# Fitting a nanobody to a UPF0102 protein

How does a binder hold a surface where greasy side chains lie among amides, charges and exposed backbone? Covering a nonpolar group releases water favorably, but covering a polar one has a cost unless it finds a new partner. This site, built from strands, helices and loops, poses both problems. It belongs to the UPF0102 protein SAMN04488698_101250 from Halobacteroidaceae, and the binder is a 125-residue nanobody.

Target sequence: MLNKQELGKYGEEIATKYLKENSYQIVQRNYRCRFGEIDIIAYKDNYLIFVEVKTKQNDKFGSPQAEVNLRKQKKLQQLARYYISQNQDQNIDFRFDVIGIMYRGVEDYKLSHLENAFLV

Starting nanobody: QVQLVESGGGSVQAGGSLRLSCAASGRTSSIAFMAWFRQAPGKERENVAVIAKNGVLTYYAESVKGRFTISRDNAKNTVYLQMNSLKPEDTAVYYCAATTGSPYDLTDEESYNYWGQGTQVTVSS

The two are predicted to dock like this:
């Protein structure tokens, strides 16, 4: 059984590997600013993609692991706009994705990827 | 099959500006991203900025945000780094890099398969 911090770290590594295997380019991981943090920022098909990773060890609640409550959605929207203002010199299309991971043990996990998990 | 040649390095007083250029030749149509990295004495090489082929995606390291601008002239196959408000800690060898494959991490030097020889930038106080 992993503690919460260890679980989050493994989940993020799994999500990063998945994204790379699916032709996403990783722009930045663990972005932090005064408004909060974003787990993974990726790029694919001219989209900047802000990814929230949700990792659980509990079999009872495995799906849909992709839901993000409205308060978190608003926070991520704020973070995305701030990030874009600091890094992008031109308009760029962007979206929010959620990757849910149910971790059951070493090399035993299930992954779901919800693209466009909520509106921009 | 891609050659990169940097130019524009030199010495400048703190607060000054320099513009680096990186001319690409060879099979340049396959380049997907270009980047600038730098290596200060005794330090590991670090990403400074990244730009996508179409110029839409840019990224800047925290230490250079607001001071440096990366840009691309696809007609000339050249990438620029405009460096303003230079500081002594910007002193480094600056390298141009390019990738043609499916890069994994745009700020990781291992994502880039083509590298220039580097150009020295020295900022005196």
């Amino acid at each position: 059984m992993l503690n919460k911090q260890e679980l989050g770290k493994y989940g993020e590594e799994i999500a990063t590997k998945y994204l790379k295997e699916n032709s996403y380019q990783i722009v930045q991981r663990n972005y932090r600013c005064r408004f909060g943090e974003i787990d993974i920022i990726a790029y694919k098909d001219n989209y900047l993609i802000f990814v929230e990773v949700k990792t659980k060890q509990n079999d009872k609640f495995g799906s849909p692991q992709a839901e993000v409550n409205l308060r978190k959605q608003k926070k991520l929207q704020q973070l995305a706009r701030y990030y874009i203002s600091q890094n992008q010199d031109q308009n760029i299309d962007f979206r929010f994705d959620v990757i849910g991971i149910m971790y059951r043990g070493v090399e035993d996990y299930k992954l779901s990827h919800l693209e466009n998990a909520f509106l921009v | 099959q891609v050659q990169l040649v940097e130019s524009g390095g030199g010495s400048v007083q703190a607060g000054g500006s320099l513009r680096l250029s990186c001319a690409a030749s060879g099979r340049t149509s396959s380049i997907a991203f270009m980047a600038w990295f730098r290596q200060a004495p005794g330090k590991e090489r670090e990403n400074v900025a990244v730009i996508a082929k179409n110029g839409v995606l840019t990224y800047y390291a925290e230490s250079v945000k607001g001071r440096f601008t990366i840009s691309r002239d696809n007609a000339k196959n050249t990438v620029y780094l405009q460096m303003n408000s230079l500081k002594p800690e910007d002193t480094a060898v600056y390298y141009c890099a390019a990738t043609t494959g499916s890069p994994y991490d745009l700020t990781d030097e291992e994502s880039y398969n083509y590298w220039g020889q580097g150009t020295q930038v020295t900022v005196s106080s």

All structures and outcomes here are computed predictions, untested by experiment. Numbering runs sequentially along each chain and follows no antibody scheme.

At the start, the binder's CDR1 loop touches the target's Gln25 and Tyr43, CDR2 reaches its Tyr43, Ile92 and residues 87–89, and CDR3 lies along its Ile26. Each mutant is compared with the baseline, the best design so far.

## Arginine in place of Pro103

Problem: After this CDR3 mutation, is the binder predicted to bind more or less avidly?

Solution: More avidly, it seems. Proline only grazes the target's Tyr24 and Gln25, whereas Arg103 makes a backbone hydrogen bond to its Lys20. The binder's Ser102 gains a backbone bond to the target's Gln25, though Tyr104 loses one to Ile26. Proline has a constrained backbone with no NH to donate, so removing it may let the loop settle better. This mutant becomes the baseline.

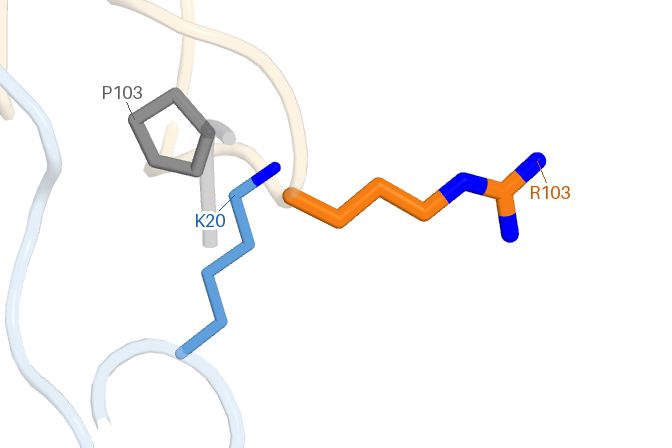
Arginine in place of Pro103 beside the target's Lys20, with the old binder laid onto the new pose (old side chain gray, new one orange, target residues blue). These views use one predicted model apiece and draw its polar contacts as dashes; the text follows the consensus of the predictions, so the two can differ.

## Phenylalanine in place of Asn54, glutamine in place of Leu57

Problem: Do these CDR2 mutations impair predicted binding?

Solution: Yes, severely, and the baseline stays. Asn54 normally hydrogen-bonds to the target's Asn46, and Leu57 rests on its Tyr43. The mutant has no reliable docked position. Phenylalanine cannot make that bond and glutamine brings polarity to a greasy contact, so either could be responsible.

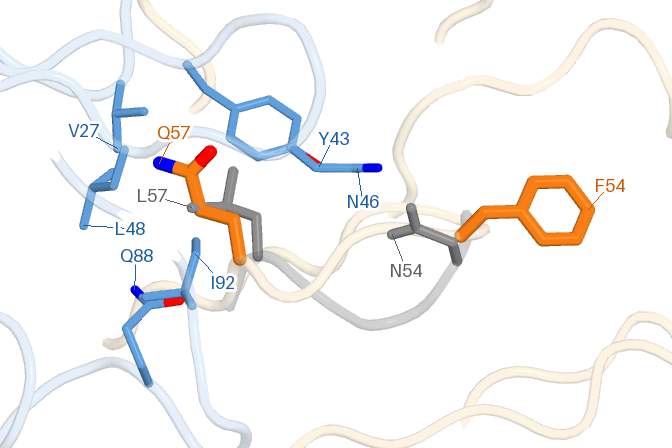
Phe54 and Gln57, laid onto the earlier pose, near the target's Tyr43, Asn46 and Ile92.

## Tryptophan in place of Thr58

Problem: True or false: this CDR2 mutation is expected to cost binding.

Solution: True, and the predicted loss is large. The hydroxyl of Thr58 bonds to the backbone of the target's Asn87 and Asp89, while its own backbone bonds to Gln88. With tryptophan, no convincing complex emerges. A bulky indole probably cannot stand in for a small hydroxyl so close to the target's main chain.

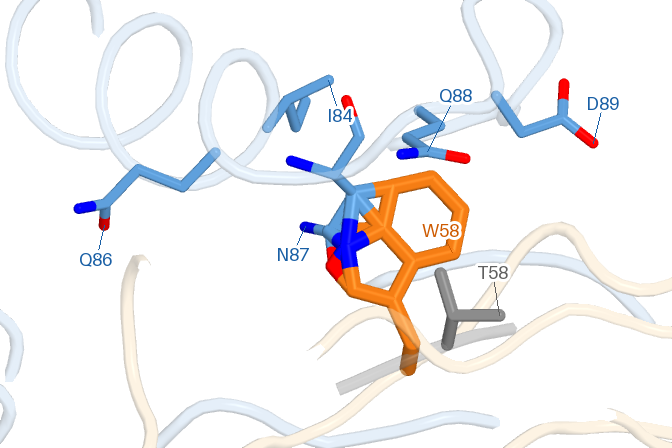
Tryptophan in place of Thr58, with the target's Asn87, Gln88 and Asp89.

## Isoleucine in place of Phe33, serine in place of Leu57, leucine in place of Thr58, glycine in place of Asp105

Problem: With changes in all three CDRs, is modelled binding more or less avid?

Solution: Less avid, it seems. Ile33 keeps little of phenylalanine's packing on the target's Gln25 and Tyr43. Ser57 leaves Tyr43 and bonds to the target's Asn87 and Gln88, while Leu58 trades threonine's bonds for Tyr43 packing and a backbone bond to Tyr83. Gly105 gives up a salt bridge to the target's Arg29 and most contact with Ile26. No single mutation can be blamed, and none is kept.

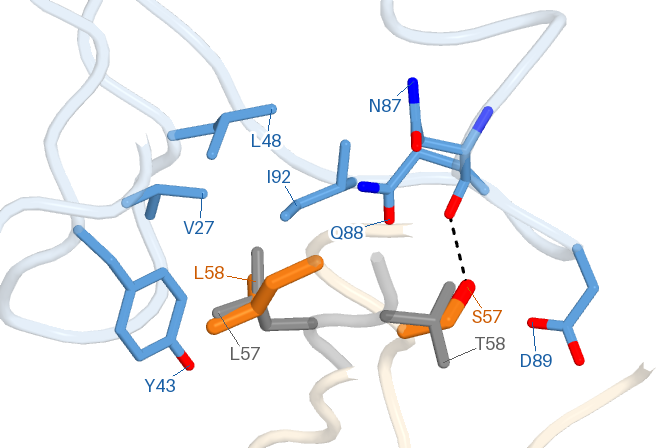
Ser57 and Leu58 near the target's Tyr43, Asn87, Gln88 and Asp89.

## Valine in place of Leu57

Problem: Does shortening this CDR2 side chain impair predicted binding?

Solution: Yes, binding is impaired. Valine loses the target's Tyr43 and only brushes its Ile92. The binder's Ala52, Asn54 and Val56 now meet Tyr43, but Thr58 loses its bonds to the target's residues 87–89. Leucine's reach may hold the loop where those bonds can form, and it stays.

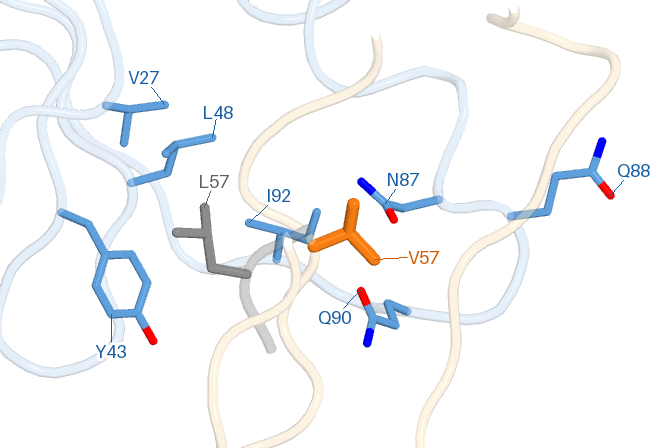
Valine in place of Leu57 among the target's Val27, Tyr43, Leu48 and Ile92.

## Serine in place of Leu57

Problem: True or false: this mutation alone would cost predicted binding.

Solution: True, a great deal. Where leucine lies against the target's Tyr43, serine yields no dependable binding arrangement. Being both short and polar, it probably suits this nonpolar patch even less than valine. Why the earlier four-mutation design still docks with Ser57 is unclear.

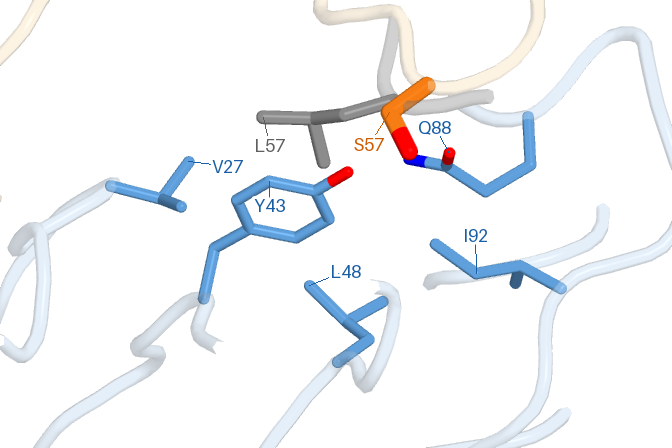
Serine in place of Leu57, laid onto the earlier pose, near the target's Val27, Tyr43 and Ile92.

## Tyrosine in place of Thr58

Problem: After this CDR2 mutation, is binding expected to be more or less avid?

Solution: Much less avid, it seems. Threonine's bonds to the target's residues 87–89 give way to no trustworthy complex at all. Tyrosine has a hydroxyl too, but at the far end of a ring, suggesting that placement and size matter here. Thr58 stays.

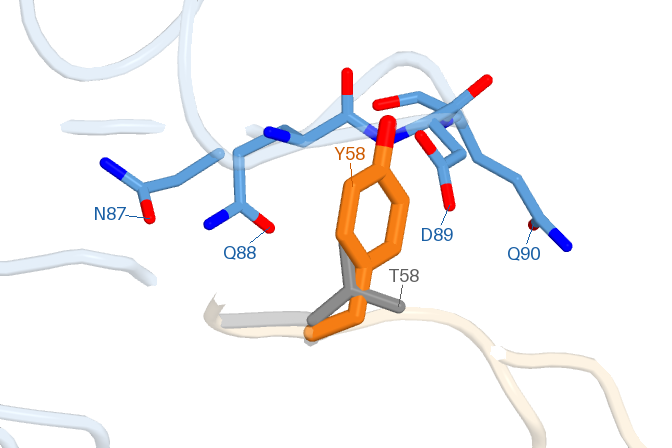
Tyrosine in place of Thr58, laid onto the earlier pose, beside the target's Asn87, Gln88 and Asp89.

## Tryptophan in place of Phe33, asparagine in place of Val56, valine in place of Leu57, phenylalanine in place of Arg103

Problem: Does this combination impair modelled binding?

Solution: Yes, greatly, so it is dropped. Trp33 adds a hydrogen bond to the target's Gln25 and packing on Val27. Asn56 exchanges the target's Ile92 for bonds to Tyr43 and Asn46, Val57 touches Tyr43 and Ile92, and Phe103 keeps the backbone bond to Lys20. The binder's Ser102, Asp105 and Leu106 each lose a contact with the target's strand. Val57 is already suspect, but these contacts hardly explain so large a fall.

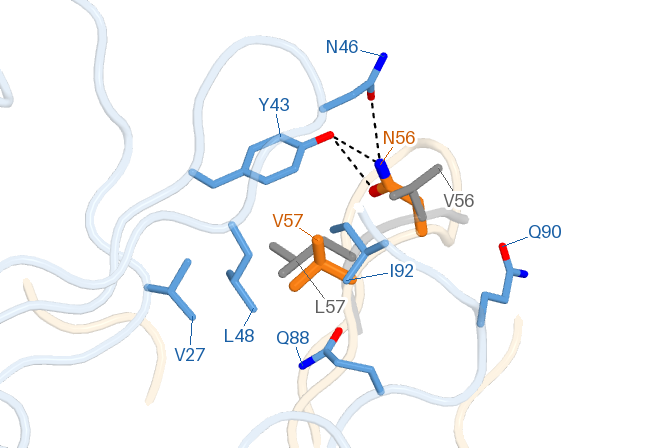
Asn56 and Val57 near the target's Tyr43, Asn46 and Ile92.

## Isoleucine in place of Val56, aspartate in place of Ser102

Problem: True or false: this pair would cost predicted binding.

Solution: False; it gains binding and becomes the baseline. In CDR2, Ile56 keeps valine's contact with the target's Ile92 and also reaches Asn46. In CDR3, Asp102 has no lasting contact, and the binder's Gly101 takes over the backbone bond to the target's Gln25. Arg103 loses its bond to the target's Lys20, on which Tyr104 now packs. Isoleucine's extra carbon may help, but the mutations are not tested separately.

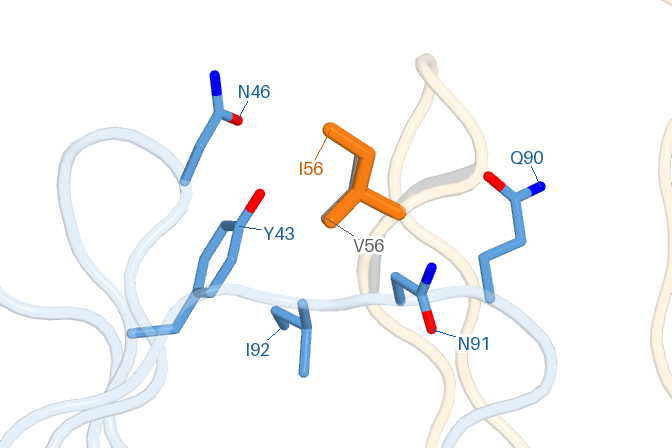
Isoleucine in place of Val56, with the target's Tyr43, Asn46 and Ile92.

## Serine in place of Gly101, glycine in place of Tyr104, glutamine in place of Thr107, proline in place of Glu109

Problem: After these CDR3 mutations, is predicted binding more or less avid?

Solution: More avid, it seems, and all four enter the baseline. Gly104 gives up tyrosine's packing on the target's Lys20 and Ser23, keeps the backbone bond to Ile26, and adds others to Tyr24 and Gln25. Gln107 bonds to the backbone of the target's Val27, which threonine scarcely reaches. Ser101 retains glycine's bond to Gln25, and position 109 stays out of contact.

The binder's Asp102 now bonds to the target's Ser23 and Arg103 packs on Lys20, though Asp105 loses a salt bridge to that lysine. Flexible glycine plausibly lets the loop hug the strand, but the credit belongs to the set.

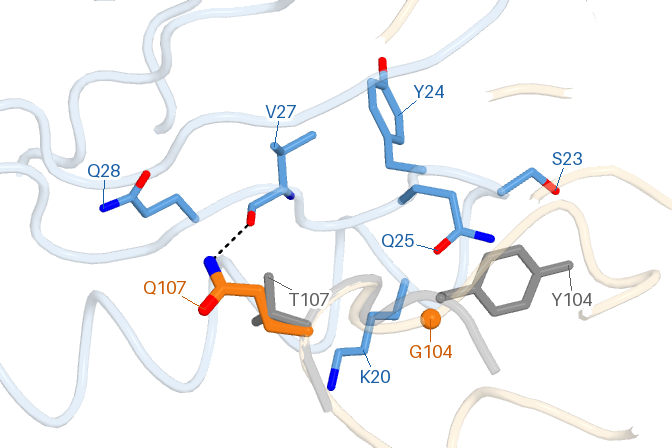
Gly104 and Gln107 along the target's Tyr24, Gln25 and Val27.

## Threonine in place of Phe33

Problem: Does this CDR1 mutation impair predicted binding?

Solution: Yes, and it is not kept. Threonine hydrogen-bonds to the target's Gln25 but loses the ring's packing on Gln25 and Tyr43. The binder's Thr58 and Arg103 each lose a bond too. A small polar group seems a poor exchange for nonpolar bulk here.

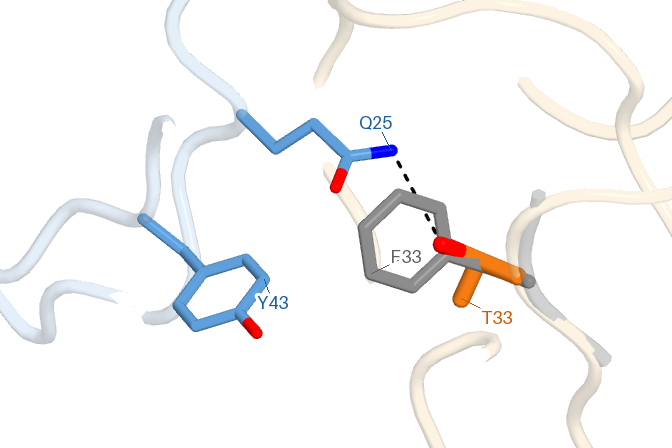
Threonine in place of Phe33 beside the target's Gln25 and Tyr43.

## Threonine in place of Met34, arginine in place of Lys53, phenylalanine in place of Leu57, aspartate in place of Ser111

Problem: True or false: these mutations would cost modelled binding.

Solution: False; binding is about the same, so the baseline stands. Only position 57 touches the target steadily. Leucine by now contacts the target's Val27, Tyr43 and Ile92, and phenylalanine adds Leu48, while the binder's Ile56, Thr58 and Asp105 each lose a contact. The patch apparently accepts a larger hydrophobe, at least in this combination.

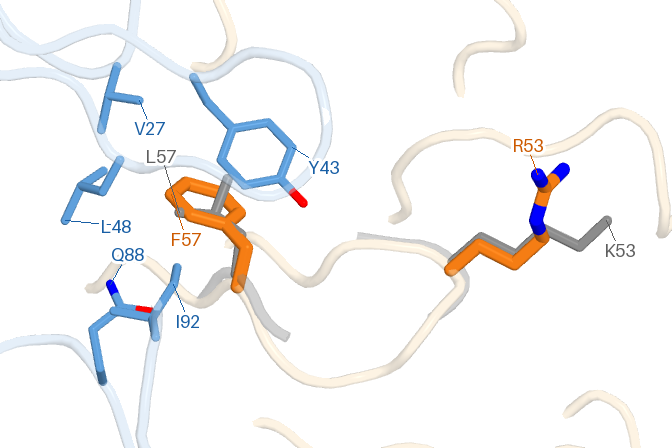
Phe57 and Arg53, shown with the target's Val27, Tyr43, Leu48 and Ile92.

## Arginine in place of Gly55, valine in place of Thr58, asparagine in place of Asp102, arginine in place of Gly104

Problem: With these CDR2 and CDR3 mutations, is predicted binding more or less avid?

Solution: Far less avid, it seems, and all are discarded. Val58 has threonine's shape without its hydroxyl, and its bonds to the target's residues 87–89 vanish. Asn102 trades the target's Ser23 for a backbone bond to Gln25, and Arg104 loses the bond to Tyr24. Position 55 just skims the target's Gln90 either way. Losses in both loops may contribute.

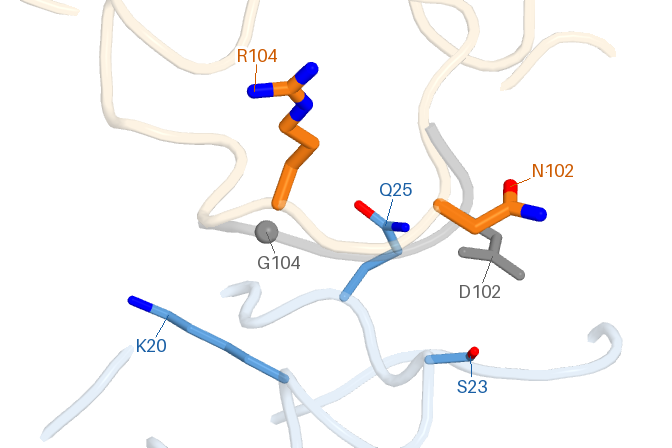
Asn102 and Arg104 near the target's Lys20, Ser23 and Gln25.

## Leucine in place of Ala52, methionine in place of Leu57, serine in place of Tyr59, serine in place of Arg103

Problem: Does this set impair predicted binding?

Solution: Yes, and the baseline remains. Leu52 packs more fully on the target's Tyr43, and Met57 keeps leucine's partners. However, Ser59 swaps packing on the target's Val27 and Gln28 for a bond to Tyr83. Ser103 still touches the target's Lys20 and Ser23, and bonds to the former, but loses arginine's bonds to Glu21, Ser23 and Gln25. The two shortened side chains are plausible, unproven causes.

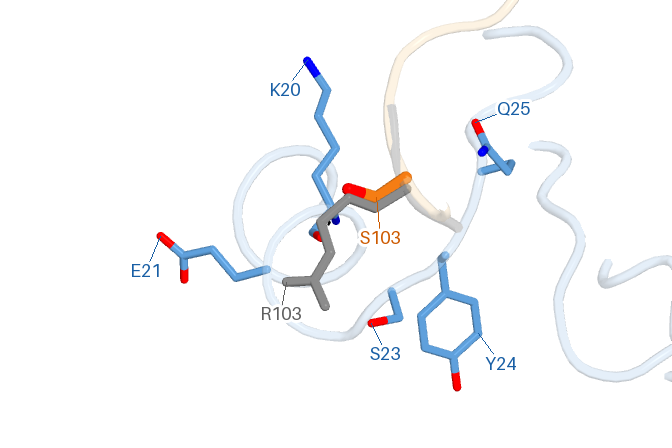
Serine in place of Arg103, with the target's Lys20, Glu21, Ser23 and Gln25.

## Isoleucine in place of Phe33

Problem: True or false: this CDR1 mutation alone would cost predicted binding.

Solution: False; binding is roughly retained, and Phe33 stays. Isoleucine loses the target's Tyr43 and hardly meets Gln25, but the binder's Ala52 now packs on Tyr43, and Leu106 on the target's Ile26 and Val27. Ala52 does likewise in the threonine mutant, so isoleucine's nonpolar character may be the difference.

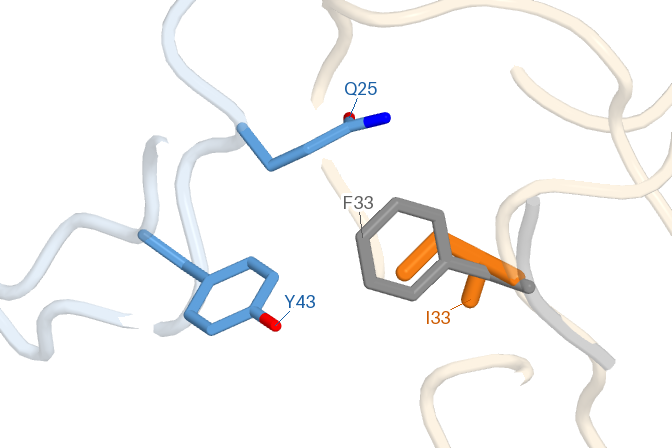
Isoleucine in place of Phe33 beside the target's Gln25 and Tyr43.

## What this target wants

The best design carries Ile56, Ser101, Asp102, Arg103, Gly104, Gln107 and Pro109. It is predicted to bind far better than the starting nanobody, with a confidently modelled interface.

Final nanobody: QVQLVESGGGSVQAGGSLRLSCAASGRTSSIAFMAWFRQAPGKERENVAVIAKNGILTYYAESVKGRFTISRDNAKNTVYLQMNSLKPEDTAVYYCAATTSDRGDLQDPESYNYWGQGTQVTVSS

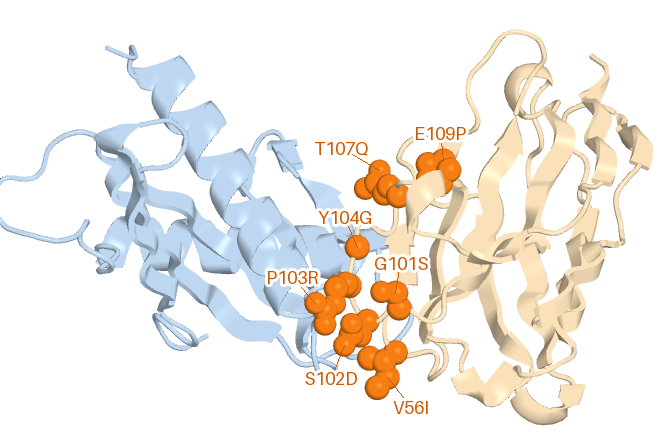
The whole final complex, with the target pale blue, the binder pale orange and the side chains that differ from the start as orange spheres.

In CDR2, the predictions favor a sizeable hydrophobe at 57, leucine or perhaps phenylalanine, against the target's Val27, Tyr43 and Ile92, with the binder's Ile56 and Tyr59 packing alongside. They favor threonine at 58, whose small hydroxyl meets the backbone of the target's 87–89 loop. The binder's framework Tyr60 also holds that loop, though it is never varied. In CDR1, they favor a nonpolar residue at 33.

In CDR3, they favor backbone pairing with the target's residues 24–26, in the best design through Ser101, Arg103, Gly104 and Leu106. The binder's Asp102, Arg103 and Gln107 add side-chain bonds on either flank, though these are not tested individually.

The predictions disfavor short or polar residues at 57, aromatic rings at 58, threonine at 33 and a return to proline at 103. Extra contacts alone do not promise better predicted binding.